# Side-chain swaps in a minibinder against the molybdopterin synthase sulfur carrier subunit

The target was the sulfur carrier subunit of molybdopterin synthase, a small protein that delivers sulfur during molybdenum cofactor biosynthesis.

Target sequence: MKVLYFAEIKEILQKDTDQFQIDDEMTVEAFKQYLFEKYPEIDGKKFQIALNEEFVQPHEKINQSDVVALIPPVSGG

The site spanned strands and neighbouring loops of the target. It offered nonpolar side chains, including Phe6, Phe55, Val67, Ile71 and Val74, alongside polar and charged ones such as Lys2, Lys10, Asn52, Glu53 and Asp66. The binder, 84 residues long, faced this surface with its first and third helices.

Starting binder sequence: SMQYLRFFAALFKKSRGILRGMQARGEEISEADVERLAERVYQELVGRFNVSEAEKALIRETHLAVLLAGLEAHRKQVARARAQ

The two are predicted to dock like this:
Amino acid sequence: MKVLYFAEIKEILQKDTDQFQIDDEMTVEAFKQYLFEKYPEIDGKKFQIALNEEFVQPHEKINQSDVVALIPPVSGG
Amino acid sequence: SMQYLRFFAALFKKSRGILRGMQARGEEISEADVERLAERVYQELVGRFNVSEAEKALIRETHLAVLLAGLEAHRKQVARARAQ
């Protein structure tokens, strides 16, 4: 699974992509918890998840072939 | 801003539909094709939403990056299928 980071998430993590290996499907909600455990520095940051060019709900499933984008709000507009 | 996410969703829906149609017709899609498509769809839709200049900048960057990643993923799927 490929993950794209933007704006403040990209700046905090100091990278714009990650590649993760998952054996089975996982929910968007479970993926967010996995990310917060792996990267405590982004825990509590707000962002939306786009899955294969579509905004998705927390219960939707992610698989190994998907492209996942973390899209934070624009702060200080 | 709720219009920010609605604008993003509209961009994705429009560009995804066009790209899937091209792929279904067996068209070869280059990075330059994706760049032109992203800009064209952006210009078509931007007037419909009330978003800040900072929001526009992030949307343009993000939309393009997601489409390019999708193109790469599609190419990997095709290559894997041909290897089997």
């Amino acid at each position: 699974m490929k993950v794209l980071y933007f704006a403040e998430i990209k700046e905090i993590l100091q990278k714009d992509t990650d590649q993760f290996q998952i054996d089975d499907e996982m929910t968007v909600e479970a993926f967010k918890q996995y990310l917060f455990e792996k990267y405590p520095e982004i825990d509590g940051k707000k962002f939306q998840i786009a899955l294969n060019e579509e905004f998705v709900q927390p219960h939707e499933k992610i698989n190994q072939s998907d492209v996942v984008a973390l899209i934070p709000p624009v702060s200080g507009g | 801003s709720m219009q920010y996410l609605r604008f993003f969703a509209a961009l994705f829906k429009k560009s995804r539909g066009i790209l899937r149609g091209m792929q279904a017709r067996g068209e070869e899609i280059s990075e330059a094709d994706v760049e032109r498509l992203a800009e064209r769809v952006y210009q078509e839709l931007v007037g419909r939403f009330n978003v800040s200049e900072a929001e526009k900048a992030l949307i343009r960057e993000t939309h393009l990056a997601v489409l390019l990643a999708g193109l790469e993923a599609h190419r990997k799927q095709v290559a894997r299928a041909r290897a089997q």

All structures and binding changes here were computed, not measured in the lab. Each candidate carried one swap and was compared with the baseline, meaning the best design up to that point.

1. E61Q removed the charge from binder Glu61, which formed a salt bridge from helix 3 to target Lys10. After the swap, the binder was predicted to hold the target about as tightly as the baseline did. Gln61 only grazed Lys10, suggesting that the bridge contributed little, as is common for charge pairs exposed to water. The swap was not kept.

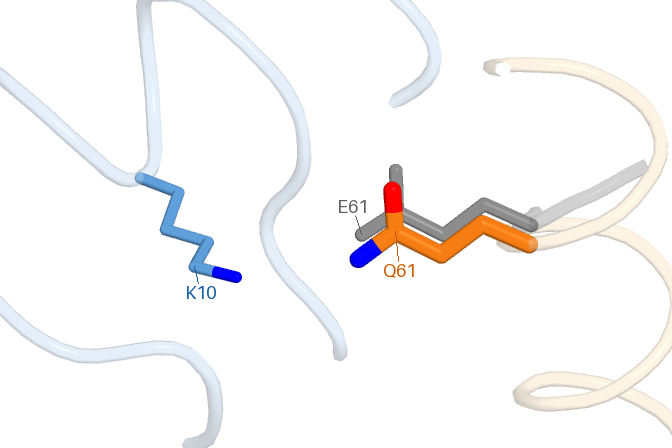
The E61Q swap beside target Lys10, with the old side chain in gray, the new one in orange and the target residue in blue. Only one of the repeated predictions is pictured each time, with dashes for its possible hydrogen bonds; the discussion ignores those that don't recur across predictions.

2. F12L changed a helix 1 phenylalanine that lay against target Glu53, Phe55 and Ile71. With leucine there, predicted affinity fell. Leu12 retained only the Glu53 contact, and binder Tyr4 lost its hydrogen bond to the backbone of target Pro72. The smaller side chain apparently could not reach across to the nonpolar residues, and Phe12 stayed.

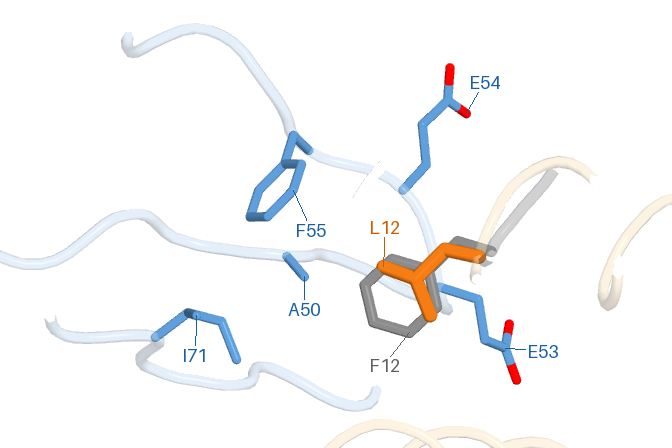
F12L with target Ala50, Glu53, Glu54, Phe55 and Ile71.

3. A73F put an aromatic ring on helix 3, where binder Ala73 just brushed target Val67. This candidate was expected to bind more loosely and was set aside. Phe73 rested against target Ser65, while binder Leu58 and Val66 lost contact with target Ala7 and Phe6, respectively. Fitting a rigid ring beside a polar loop may have disturbed the seating of the helix.

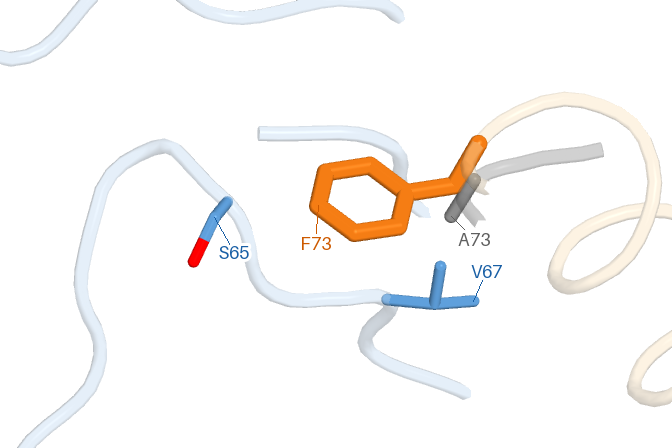
A73F with target Ser65 and Val67.

4. E72D shortened the helix 3 glutamate that formed a salt bridge with target Lys2. With the swap applied, modelled binding was maintained. Asp72 scarcely reached Lys2, and binder Gln77 gained a hydrogen bond to target Ser65. Either the bridge mattered little or the new bond made up for it. The baseline did not change.

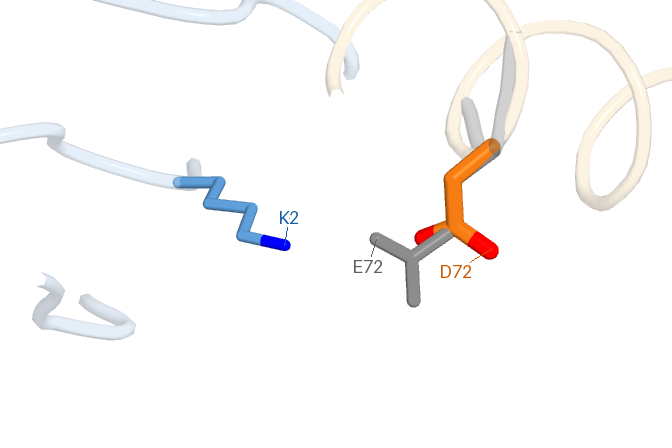
E72D with target Lys2.

5. F8L exchanged a ring for a branched aliphatic side chain on helix 1, where binder Phe8 met target Phe55 and Ile71. The prediction was greatly improved binding. Leu8 kept both partners, while binder Tyr4 gained contact with target Ile71 and binder Arg16 formed a hydrogen bond to the backbone of target Glu53. A smaller hydrophobic residue plausibly let the helix settle more comfortably against the site. This candidate became the baseline.

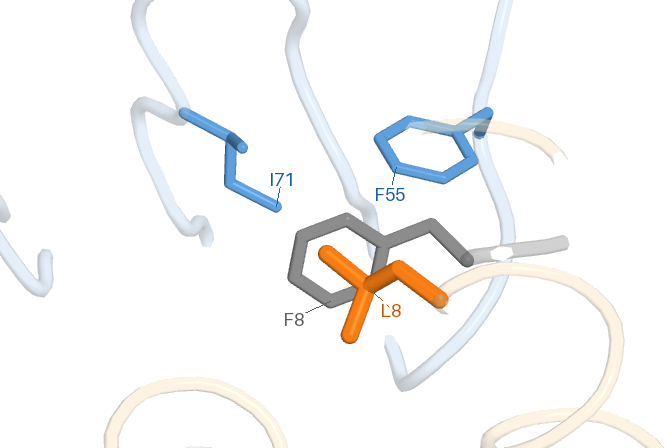
F8L with target Phe55 and Ile71.

6. V66K introduced a long, charged side chain on helix 3, where binder Val66 touched target Phe6 and Glu53. The binder was predicted to hold on far more loosely than the baseline. It could not be placed reliably on the target, so no new contacts could be read. Although Glu53 offered an opposite charge, lysine may have been too long or too costly to bury there. Val66 was retained.

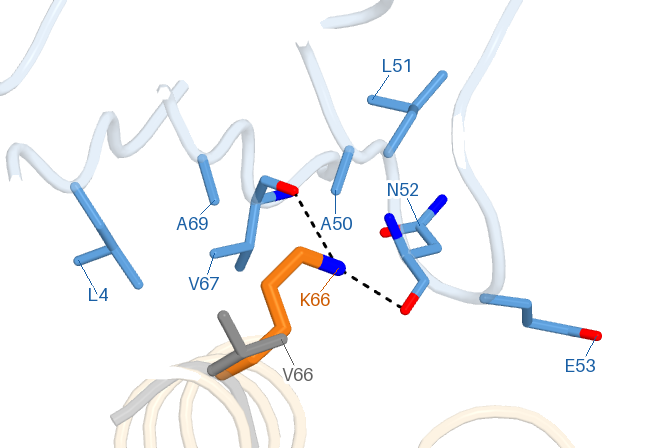
V66K with target residues including Leu4, Ala50, Asn52, Glu53 and Val67.

7. L67Y replaced a helix 3 leucine that had only a glancing contact with target Glu53. Affinity was expected to fall should the binder carry this swap. Tyr67 remained just as marginal to the interface, and binder Phe12 gained a contact with target Ala50. These contacts did not explain the decline. The swap was dropped.

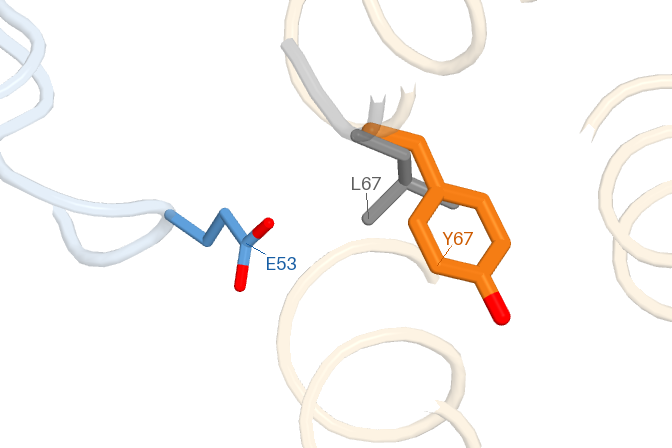
L67Y with target Glu53.

8. A73Y placed tyrosine where binder Ala73 lightly touched target Ser65 and Val67. The candidate was predicted to bind much more loosely and was not carried forward. Tyr73 leaned on Ser65, as phenylalanine had, and its hydroxyl found no hydrogen bond to the target. A broad, rigid ring seemed a poor match for this loop, with or without a polar tip.

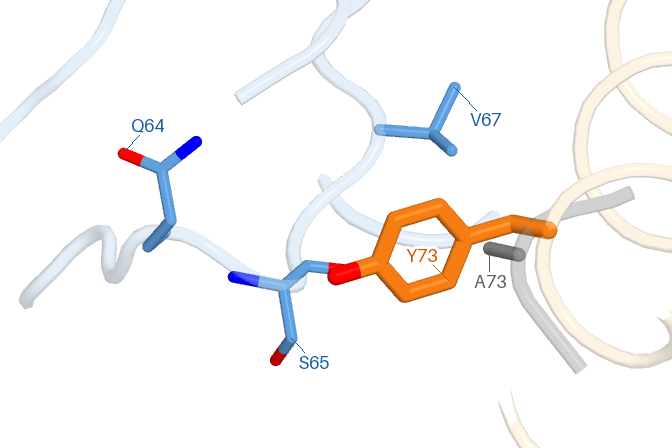
A73Y with target Gln64, Ser65 and Val67.

9. A9G removed the methyl group through which binder Ala9, on helix 1, touched target Phe55. With glycine in place, computed binding was maintained. Gly9 had little contact with Phe55, while binder Arg16 came to lie against target Glu53 and Glu54. The methyl group was probably a minor contributor, or the Arg16 contacts offset its loss. The baseline kept alanine.

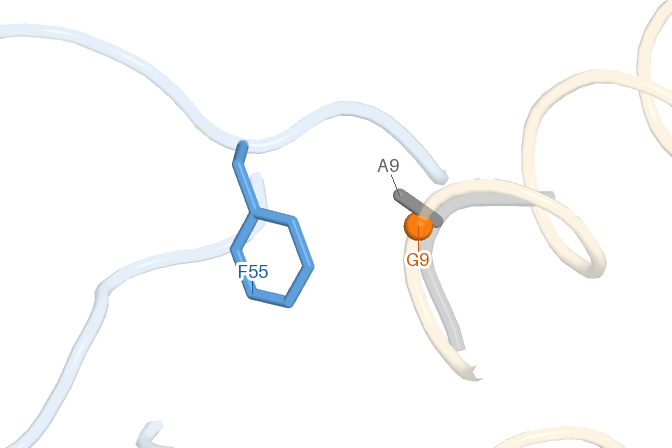
A9G with target Phe55.

10. A73R put a long, positively charged side chain in place of binder Ala73, which only skimmed target Ser65 and Val67. The calculation indicated improved binding. Arg73 lay along target Asn52 and Val67, hydrogen-bonded to Asn52 and the Ser65 backbone, and formed a salt bridge with Asp66. Size alone therefore seemed not to have been the trouble with the rings: arginine could bend to fit and offered the polar groups suitable partners. A73R joined F8L in the baseline.

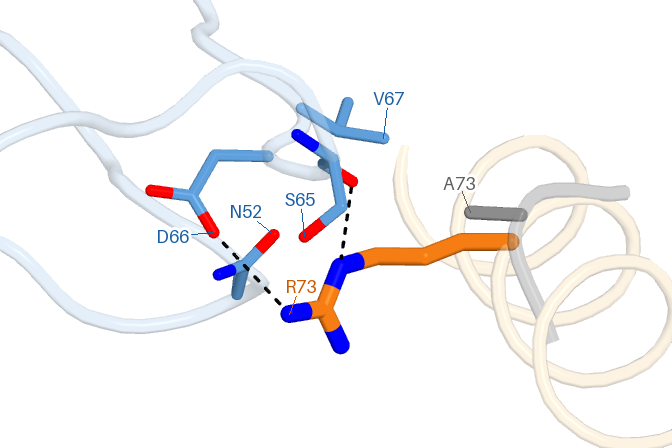
A73R with target Asn52, Ser65, Asp66 and Val67.

11. F12L was made on this updated baseline, in which binder Phe12 still contacted target Glu53, Phe55 and Ile71. With the binder carrying leucine, predicted affinity fell again. As in candidate 2, Leu12 held only the Glu53 contact, suggesting that the intervening swaps had not removed the need for the ring's reach. Phe12 was kept.

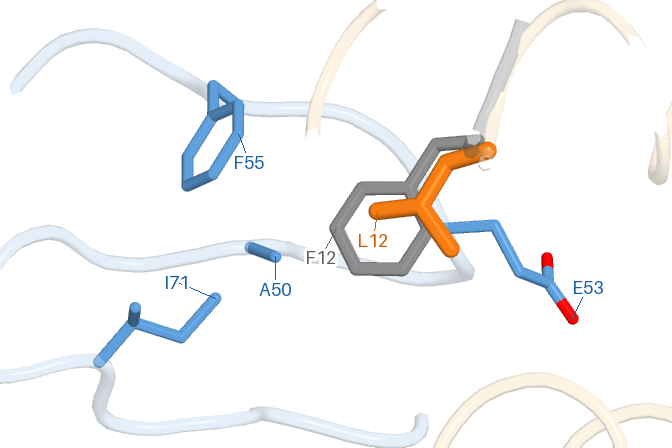
F12L with target Ala50, Glu53, Phe55 and Ile71.

12. Y4K replaced the tyrosine near the start of helix 1, which in this baseline rested on target Ile71 and Val74. After the swap, the binder was expected to bind far more loosely. Lys4 made a hydrogen bond to the backbone of target Pro72 but gave up both nonpolar contacts. The ring's coverage of hydrophobic surface was probably worth much more than that bond, and Tyr4 stayed.

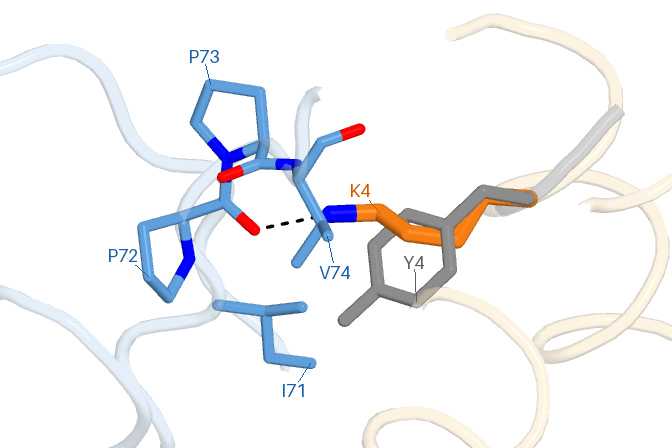
Y4K with target Ile71, Pro72, Pro73 and Val74.

13. A65L enlarged the helix 3 alanine that sat against target Phe6. With the swap applied, binding was predicted to be maintained. Leu65 touched the same ring and found no further partner, so the position appeared to have room for bulk without rewarding it. The baseline was left as it was.

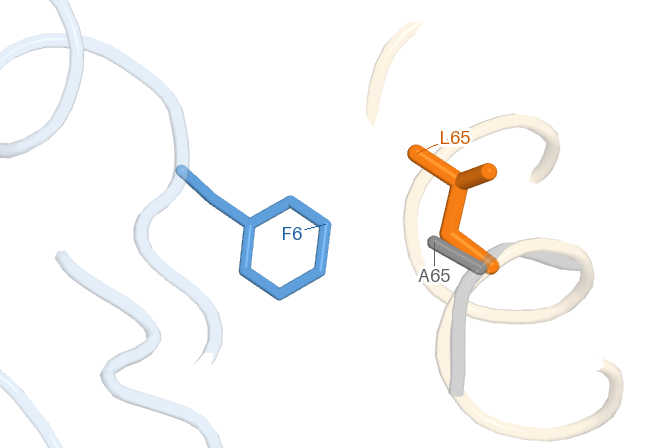
A65L with target Phe6.

14. T62M substituted methionine for a helix 3 threonine that contacted target Phe6 and Ile71. The modelled result was improved binding. Met62 kept both partners, and binder Glu61 gained contact with target Phe6. Meanwhile, binder Tyr4 and Phe12 drew away from target Ile71, and binder Glu55 from target Val74. A flexible, nonpolar side chain probably suited this hydrophobic patch better than threonine with its hydroxyl, and methionine also tends to favor helices. T62M was added to the baseline.

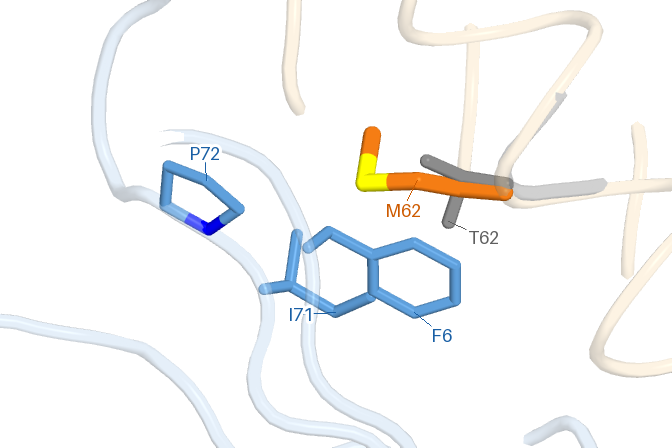
T62M with target Phe6, Ile71 and Pro72.

15. A65M lengthened binder Ala65, which still lay against target Phe6. The binder was predicted to grip the target about as tightly as the baseline did. Like leucine before it, Met65 contacted Phe6 alone, supporting the idea that alanine already supplied what was useful there. The swap was not adopted.

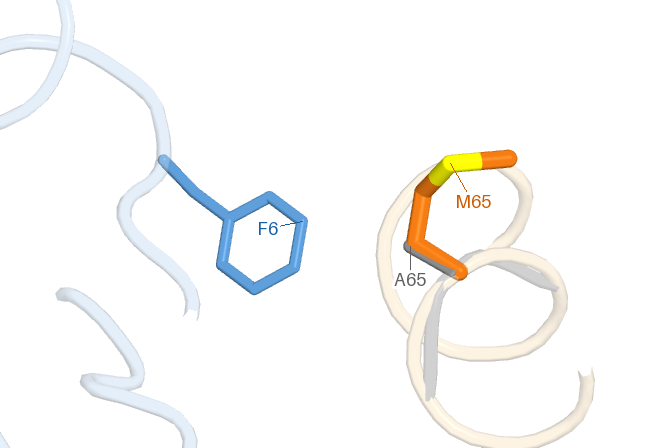
A65M with target Phe6.

16. E55Q neutralized binder Glu55 on helix 3, which by then made only faint contact with target Ser75. Affinity was expected to hold steady should the binder carry glutamine. Gln55 merely brushed target Val74 and Ser75, so charge at this edge of the interface seemed unimportant. The baseline retained Glu55.

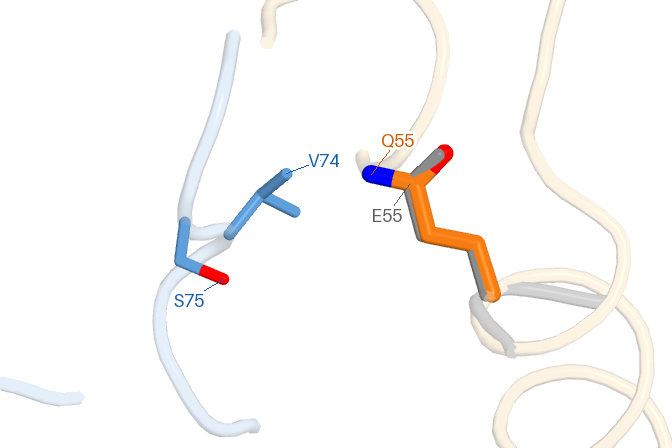
E55Q with target Val74 and Ser75.

17. F12N put a small polar amide in place of binder Phe12, whose partners in this baseline were target Glu53 and Phe55. The candidate was predicted to bind more loosely and was not kept. Asn12 stayed against Glu53 but lost Phe55. Both leucine candidates had lost that contact too, making it the likeliest common cause.

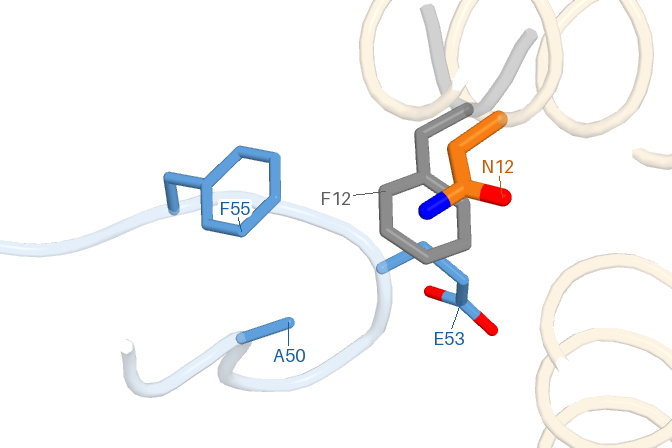
F12N with target Ala50, Glu53 and Phe55.

The best design of the series was candidate 14, which carried F8L/T62M/A73R. It was predicted to bind far better than the starting binder, and its interface was modelled with confidence.

Final binder sequence: SMQYLRFLAALFKKSRGILRGMQARGEEISEADVERLAERVYQELVGRFNVSEAEKALIREMHLAVLLAGLERHRKQVARARAQ

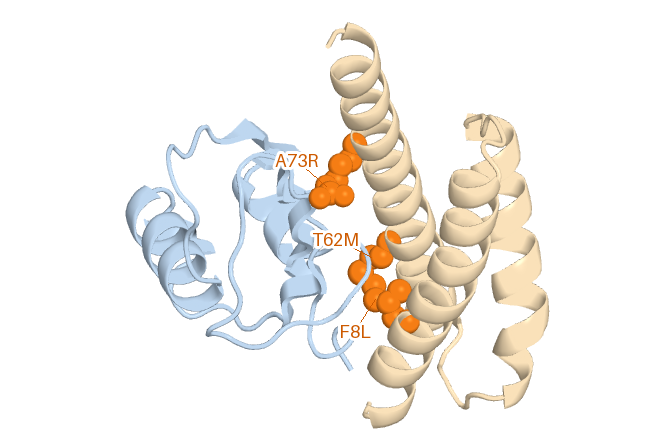
The whole final complex, with the target in pale blue, the binder in pale orange and the F8L/T62M/A73R side chains as orange spheres.

On binder helix 1, the predictions favored hydrophobic side chains sized to each position. Position 4 did better with tyrosine, which in the final design covered target Pro73 and Val74 and hydrogen-bonded to the Pro72 backbone. Position 8 preferred leucine against target Phe55 and Ile71, whereas position 12 preferred phenylalanine, apparently to reach Phe55. The same phenylalanine-to-leucine swap thus had opposite predicted effects one helical turn apart.

On helix 3, the predictions favored a flexible, nonpolar methionine at position 62 against target Phe6 and Ile71, and a compact valine over lysine at position 66. At position 73 they favored arginine, which could engage target Asn52, Ser65 and Asp66 while lying across Val67. The individual swaps tried at binder positions 9, 55, 61, 65 and 72 made little predicted difference, even those that gave up a salt bridge to a target lysine.

The choices to avoid in the binder, according to the predictions, were lysine at position 4 or 66, a smaller side chain at 12, tyrosine at 67 and an aromatic ring at 73. Overall, they favored well-fitted nonpolar coverage of target Phe6, Phe55, Ile71 and Val74, with a flexible, positively charged hydrogen-bond donor beside the loop bearing Asp66.